Designing a minibinder against a DUF2508 protein

The target is a DUF2508 domain-containing protein from Sporosarcina newyorkensis.

Target sequence: MLFGKKNKLKKEYDDRLRDLMLEAKEDWERAREVESYINDYDEDVLTQRKMAECRYFYLFREAKIRNLGNG

Starting binder: MSEERYDSDIAKETFKEILEDLIKEHGGSPELAKRLRELFEIEVEKIKRARNPEEALEILRRAEGKIEEIIKEFRKKN

Backbone model:
Amino acid sequence: MLFGKKNKLKKEYDDRLRDLMLEAKEDWERAREVESYINDYDEDVLTQRKMAECRYFYLFREAKIRNLGNG
Amino acid sequence: MSEERYDSDIAKETFKEILEDLIKEHGGSPELAKRLRELFEIEVEKIKRARNPEEALEILRRAEGKIEEIIKEFRKKN
């Protein structure tokens, strides 16, 4: 029975990663919405959308590789 | 014998894809491409030293600010 510190740290890490992924997804969706509302080119808005996409896809790829529930 | 704790290639490849898209969207100026590729090389060294995904994510977040500054400087130059 190996309860305690390891399970708590892994749960905290998984929860934190999930929060970061959700935040990145929301930033990506918000940037897409702003971009669709503005008809003109705005390089800052475009850059923010692509970098939010970068962070989200990176986190998603890392989560898939590390998809080990309790392991 | 490699350990699969953190694969810096994932962060590097994702970042490179985004940089190539940004270069295309801004018209592909050779000067802009050179400046962004120089930044990429510097940030890749930091990504290689990262120990976990949270550190790599922080590097990417700081790099966004640097990318924005480079793009603004290029536009101001006209």

Every structure and outcome here is predicted; none comes from a measurement.

1. The first mutant carries I18T and S29N. Binder I18, on helix 1, lies against target K50 and C54, while loop residue S29 has no lasting contact. Predicted affinity stands above that of the starting design. T18 keeps both partners, N29 stays off the target, and binder I67 picks up target T47. A smaller, more polar side chain may suit the spot beside a lysine, though neither change is tested alone. This mutant becomes the parent, the best design so far, on which new mutants are built until one surpasses it.

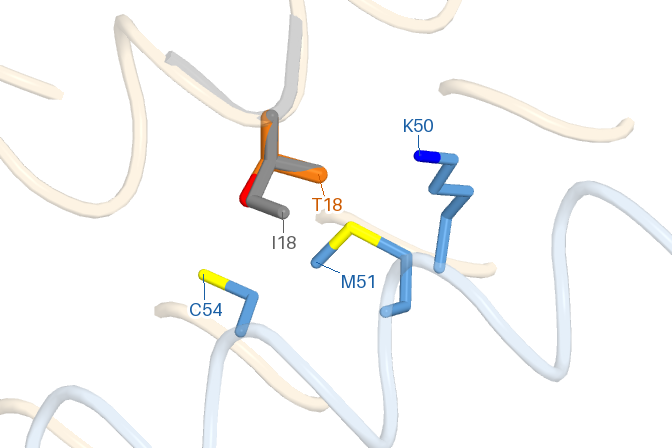
I18T beside target K50, M51 and C54, with the old side chain gray, the new one orange and target residues blue. Throughout, dashed lines are the polar contacts of just the one model drawn; the text follows the consensus of the predictions, so the two can differ.

2. Next come E17Y and I71K. Binder E17 forms a salt bridge with target R61, and I71, on helix 3, rests on target E43 and T47. With both changes in place, the binder is predicted to match the parent. Y17 loses steady contact, while K71 hydrogen-bonds to target T47. Gain and loss may offset each other, and the parent stays.

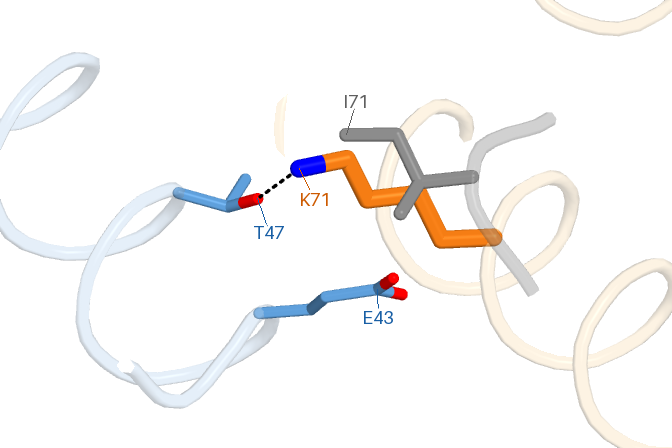
I71K with target E43 and T47.

3. R5L alters a loop residue with no regular partner, and E64R reverses a charge that pairs with target R55, on a side chain touching target Q48 and M51. The mutant is worth a look, because it hardly moves predicted binding. R64 keeps the packing without the salt bridge, and L5 reaches target Y13 and R66. Perhaps the bridge is dispensable, or the new loop contacts compensate.

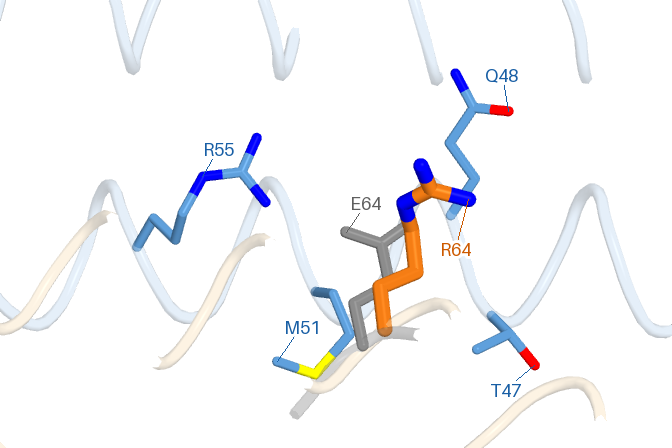
E64R among target T47, Q48, M51 and R55.

4. The binder is altered by T18G, at the contact with target K50 and C54, and by E25K, at the contact with target L46. Its predicted grip is thereby greatly loosened. The mutant cannot be placed reliably on the target, so there are no new contacts to read. Glycine removes a packing side chain and tends to destabilize helices, but the charge reversal may share the blame.

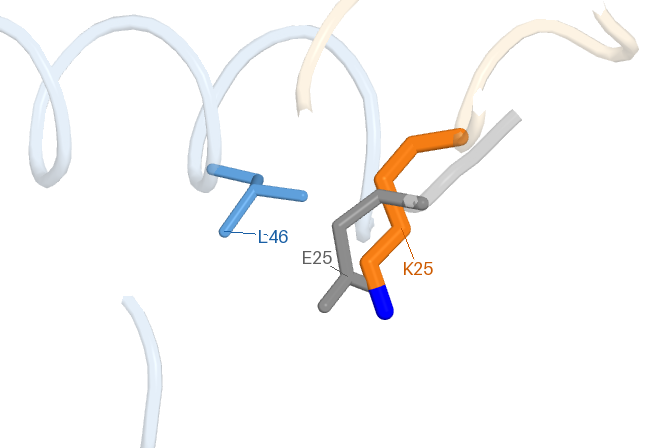
E25K next to target L46.

5. D21N and L22R affect neighbors that both meet target K50, D21 through a salt bridge and L22 through packing. Once they are made, the binder is expected to hold the target far more loosely than the parent does. No trustworthy arrangement of the complex emerges. Removing a negative charge and adding a positive one beside a lysine plausibly turns attraction into repulsion.

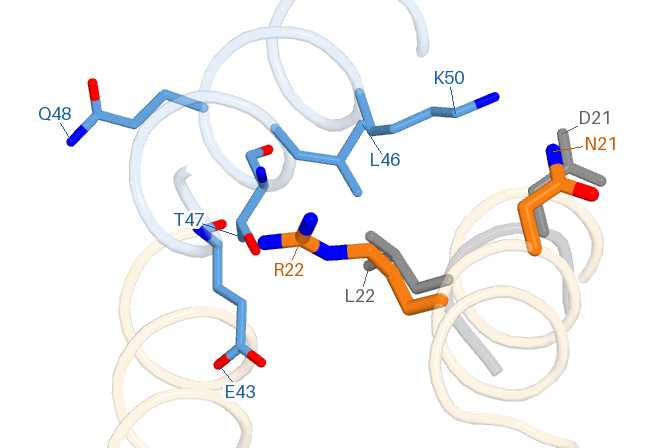
L22R and D21N, overlaid on the parent's pose, with target E43, L46, T47, Q48 and K50.

6. I10G replaces a side chain nestled among target Y58, R61, E62 and I65, and D21K replaces the acidic partner of target K50. Computed affinity falls far below the parent's. G10 only grazes target Y58 and R61, and K21 lies against target K50 with no salt bridge. Lost hydrophobic packing and lost charge pairing could both contribute.

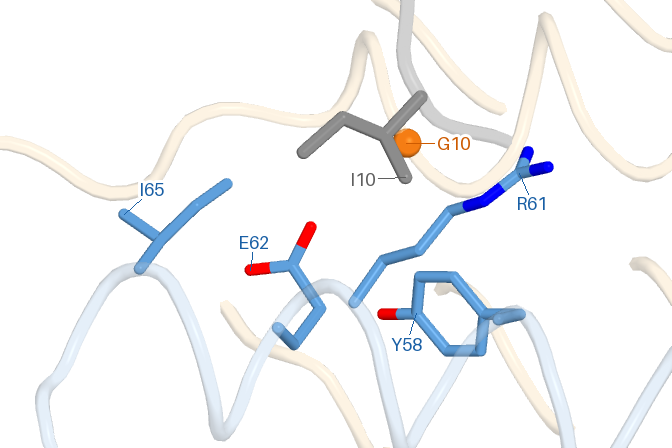
I10G facing target Y58, R61, E62 and I65.

7. This mutant combines D7K and E64Q. Binder D7, in a loop, brushes target E62, while E64 touches target Q48 and M51 and pairs with target R55. With these changes, the binder performs about as well as the parent in the prediction. K7 has no stable contact, and Q64 stays on target M51 and hydrogen-bonds to target R55. A neutral amide seems an adequate stand-in for the acid here.

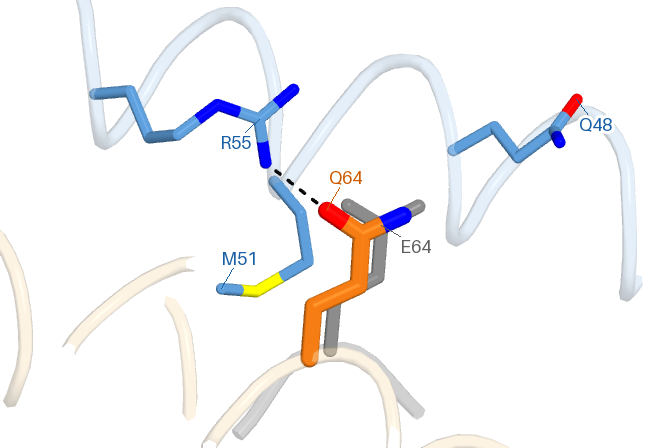
E64Q with target Q48, M51 and R55.

8. D7E lengthens the acid that skims target E62, and E25L replaces the residue resting on target L46. The pair merits attention because it severely impairs predicted binding. E7 presses against the like-charged target E62, L25 stays on target L46, and binder F15, P53 and I67 each lose a contact. Repulsion may contribute, as may the loss of an acid at position 25.

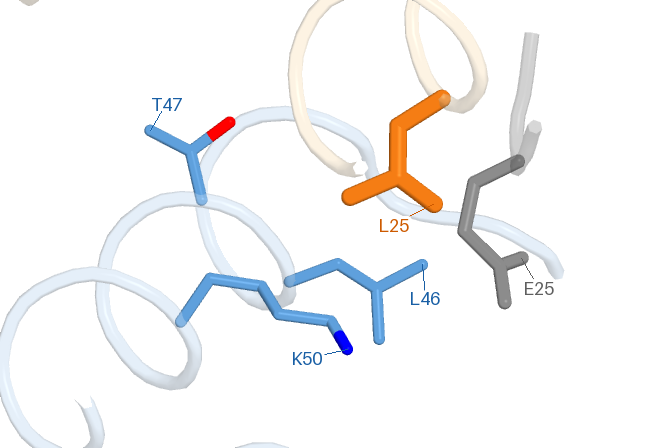
E25L near target L46, T47 and K50.

9. Here the changes are A11D, where alanine sits against target Y58, and D21R, at the salt bridge to target K50. The modelled grip becomes much weaker. D11 loses touch with the target, R21 brings positive charge near target K50, and binder I10 and T14 shed some packing. A carboxylate is probably unwelcome against the aromatic ring, and the arginine probably repels the lysine.

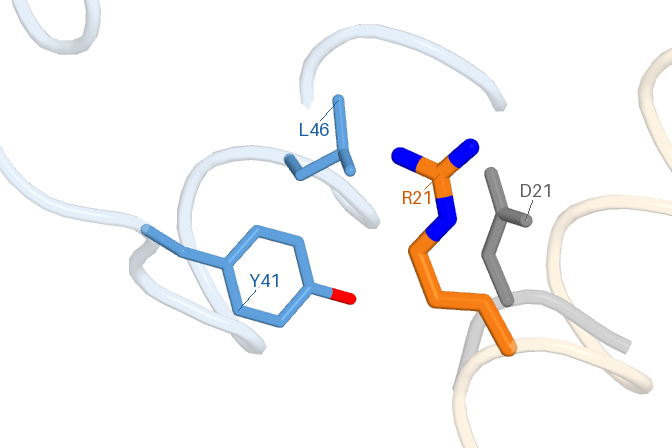
D21R with target Y41 and L46, the parent overlaid on the mutant's pose.

10. I10V trims the residue among target Y58, R61, E62 and I65, while E64M replaces the acid at target Q48, M51 and R55. Once both are made, the binder is predicted to grip more loosely than the parent. V10 retains only target Y58 and R61, and M64 lies on target M51 and C54 without a salt bridge. Since other mutants tolerate losing that bridge, valine's shorter reach is a reasonable but unproven suspect.

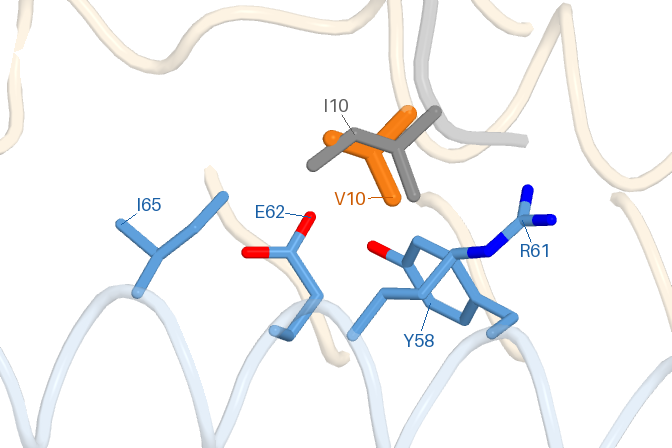
I10V facing target Y58, R61, E62 and I65.

11. E4Y and D7W put aromatic rings in the binder's opening loop, where E4 has no steady partner and D7 lightly touches target E62. Predicted affinity stands below the parent's. Y4 remains unengaged, and W7 settles against target E62. These contacts do not explain the decline.

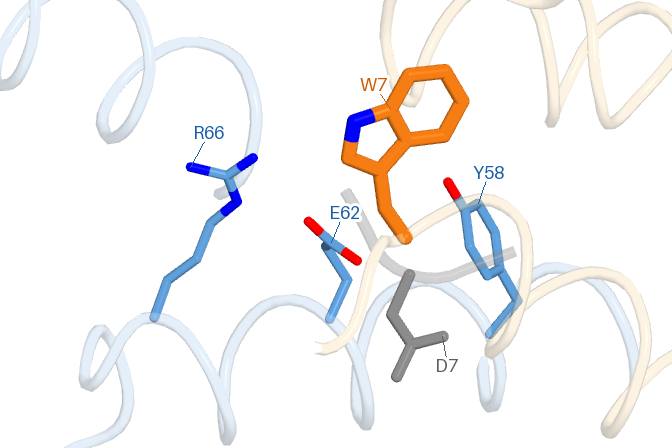
D7W near target Y58, E62 and R66.

12. L57F and R61L both lie on helix 3. Binder L57 fits among target L20, R55 and L59, and binder R61 leans on target R55. With these in place, the binder is predicted to underperform the parent by a wide margin. Both positions keep their partners and F57 adds target Y58, but binder T14, F15 and T18 each lose a contact. The larger ring may wedge helix 1 away, although the lost arginine could also matter.

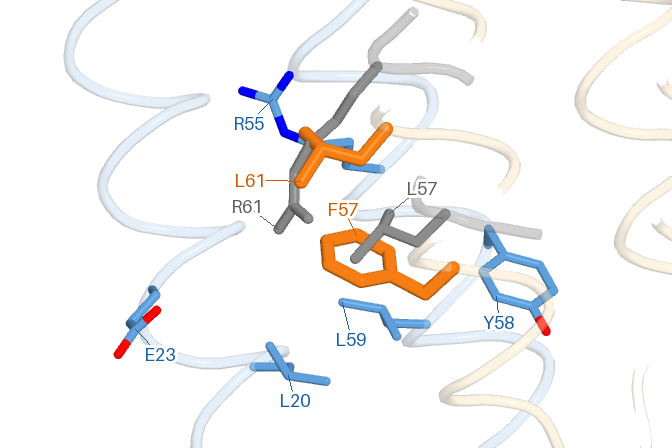
L57F and R61L among target L20, E23, R55, Y58 and L59.

13. S2N and K66R change a loop residue and a helix 3 residue, neither in regular contact with the target. The mutant is instructive because it leaves predicted binding about where it was. Neither new side chain engages the target, as one might expect of conservative changes outside the interface.

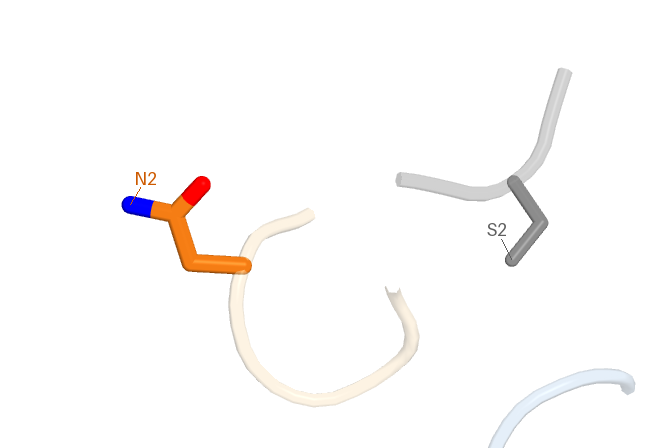
S2N, with the parent overlaid on the mutant's pose and no target residue near enough to draw.

14. The binder is altered by D7I, at the light contact with target E62, and F15L, where the ring covers target M51 and C54. Its computed hold is thereby loosened. I7 lies against target E62, but L15 merely grazes target C54, and binder T14 and I67 each give up a contact. Leucine may be too small to fill the ring's place, though the loop change cannot be ruled out.

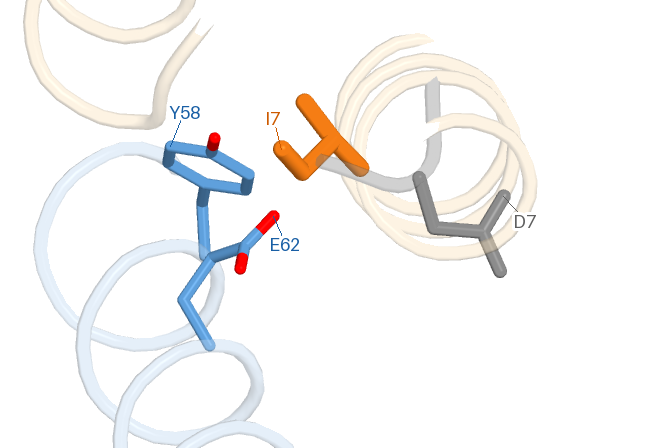
D7I beside target Y58 and E62.

15. S8Q changes a helix 1 residue without a steady partner, and E68L a helix 3 residue that only skims target T47 and Q48. Once they are made, the binder is expected to grip more tightly than the parent. L68 packs against target D44, T47 and Q48, Q8 stays free, and binder D7 gains a backbone hydrogen bond to target E62. Leucine plausibly fits better while removing an acid near target D44, but S8Q may help indirectly. This mutant becomes the parent.

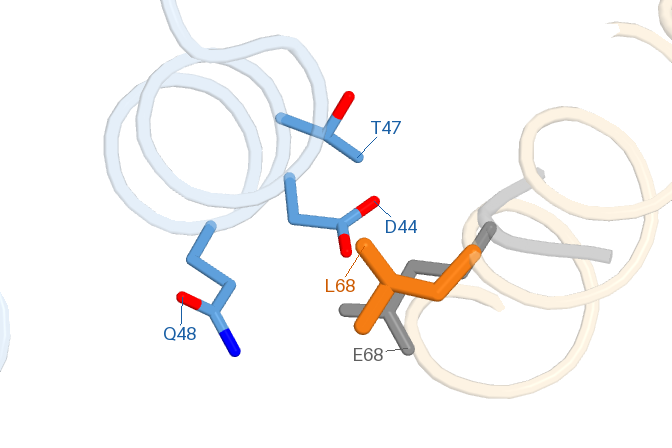
E68L with target D44, T47 and Q48.

16. Y6L replaces a loop residue in glancing contact with target Y13, Y58, E62 and R66, and H26F replaces one resting on target E43. Predicted affinity is about level with the new parent's. L6 brushes only target E62, and F26 keeps the histidine's partner. The tyrosine's light contacts seem to count for little, and either ring appears to serve at position 26.

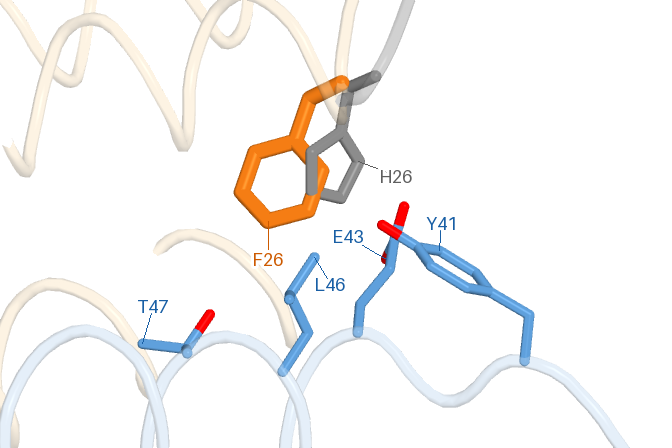
H26F near target Y41, E43, L46 and T47.

17. A56V enlarges a residue against target Y58, and I71M exchanges one lying on target E43 and T47. With both in place, the modelled binder matches the parent. V56 still meets target Y58, whereas M71 touches its two partners only lightly. Both positions appear to tolerate a modest nonpolar swap.

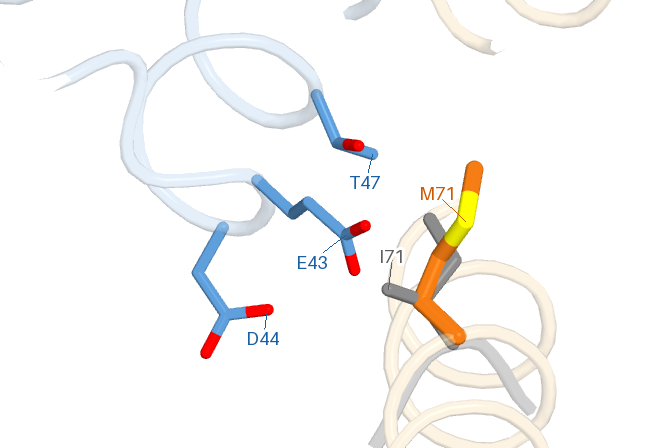
I71M with target E43, D44 and T47.

18. T14Y replaces a threonine that touches target C54, F57 and Y58 and hydrogen-bonds to target R61; P53M replaces a proline against target Y13, L17 and Y58. The pair deserves a look because it weakens predicted binding. Y14 shifts to target E53, C54 and F57 without the hydrogen bond, and M53 to target R16, L17 and L20. Binder E17 also loses its salt bridge to target R61. The larger side chains may disturb the fit around target Y58, which both positions leave.

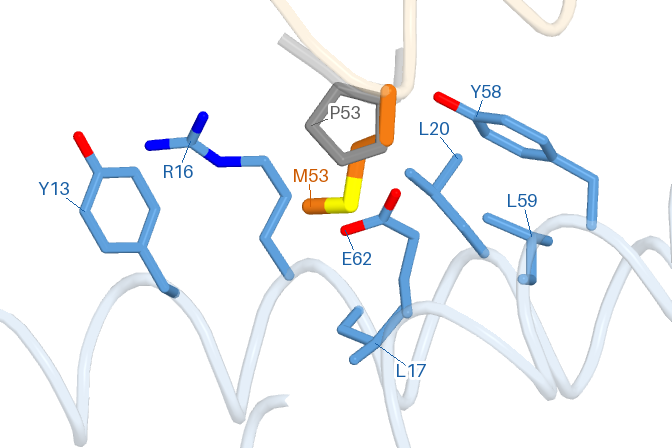
P53M among target Y13, R16, L17, L20, Y58, L59 and E62.

19. D21E and E64K alter the binder's salt bridges to target K50 and R55, respectively. Its predicted grip slackens. E21 keeps its bridge, while K64 lies on target Q48 and M51, hydrogen-bonding to the former, and binder L22, I67 and L68 each lose a contact. Because an arginine at position 64 is tolerated in mutant 3, charge reversal alone is a doubtful explanation; the longer acid at 21 may also disturb the fit.

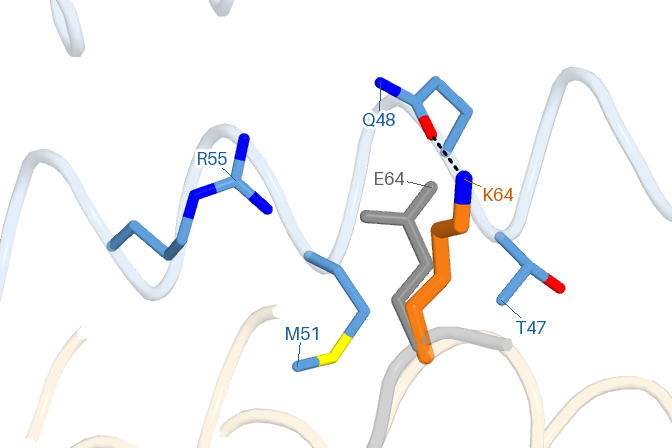
E64K among target T47, Q48, M51 and R55.

The best design is mutant 15, which carries S8Q, I18T, S29N and E68L. It is predicted to bind far better than the starting design, and its interface is modelled with confidence.

Final binder: MSEERYDQDIAKETFKETLEDLIKEHGGNPELAKRLRELFEIEVEKIKRARNPEEALEILRRAEGKILEIIKEFRKKN

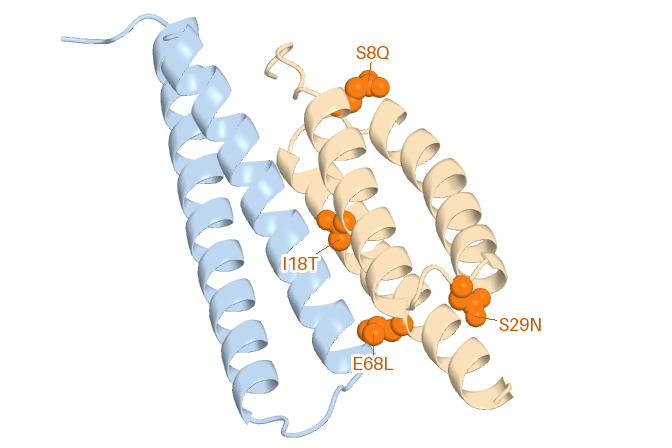
The final complex, with the target pale blue, the binder pale orange and side chains that differ from the start as orange spheres.

The predictions favor a binder that lays helices 1 and 3 along the target's helical stretch from E43 to I65. On helix 1, they favor isoleucine at 10 and alanine at 11 against target Y58, threonine at 14 bonding to target R61, and phenylalanine at 15 over target M51 and C54. Around target K50, they favor threonine at 18, aspartate at 21 and leucine at 22. Every mutant that replaces binder D21 fares worse, though always alongside a second change.

On helix 3, the favored design uses P53, L57 and L60 for nonpolar packing, with leucine at 68 against target D44, T47 and Q48. Binder positions 56 and 71 allow some variety, and 64 accepts glutamate, glutamine or arginine in the combinations tried.

Since all changes come in pairs, the cautions are inferences. The predictions disfavor glycine at the packing positions of helix 1, positive charge near target K50, and an acid pressed against target Y58 or E62. They also argue against shrinking binder residues 10 and 15, replacing the acid at 25, or adding bulk at 14, 53 and 57.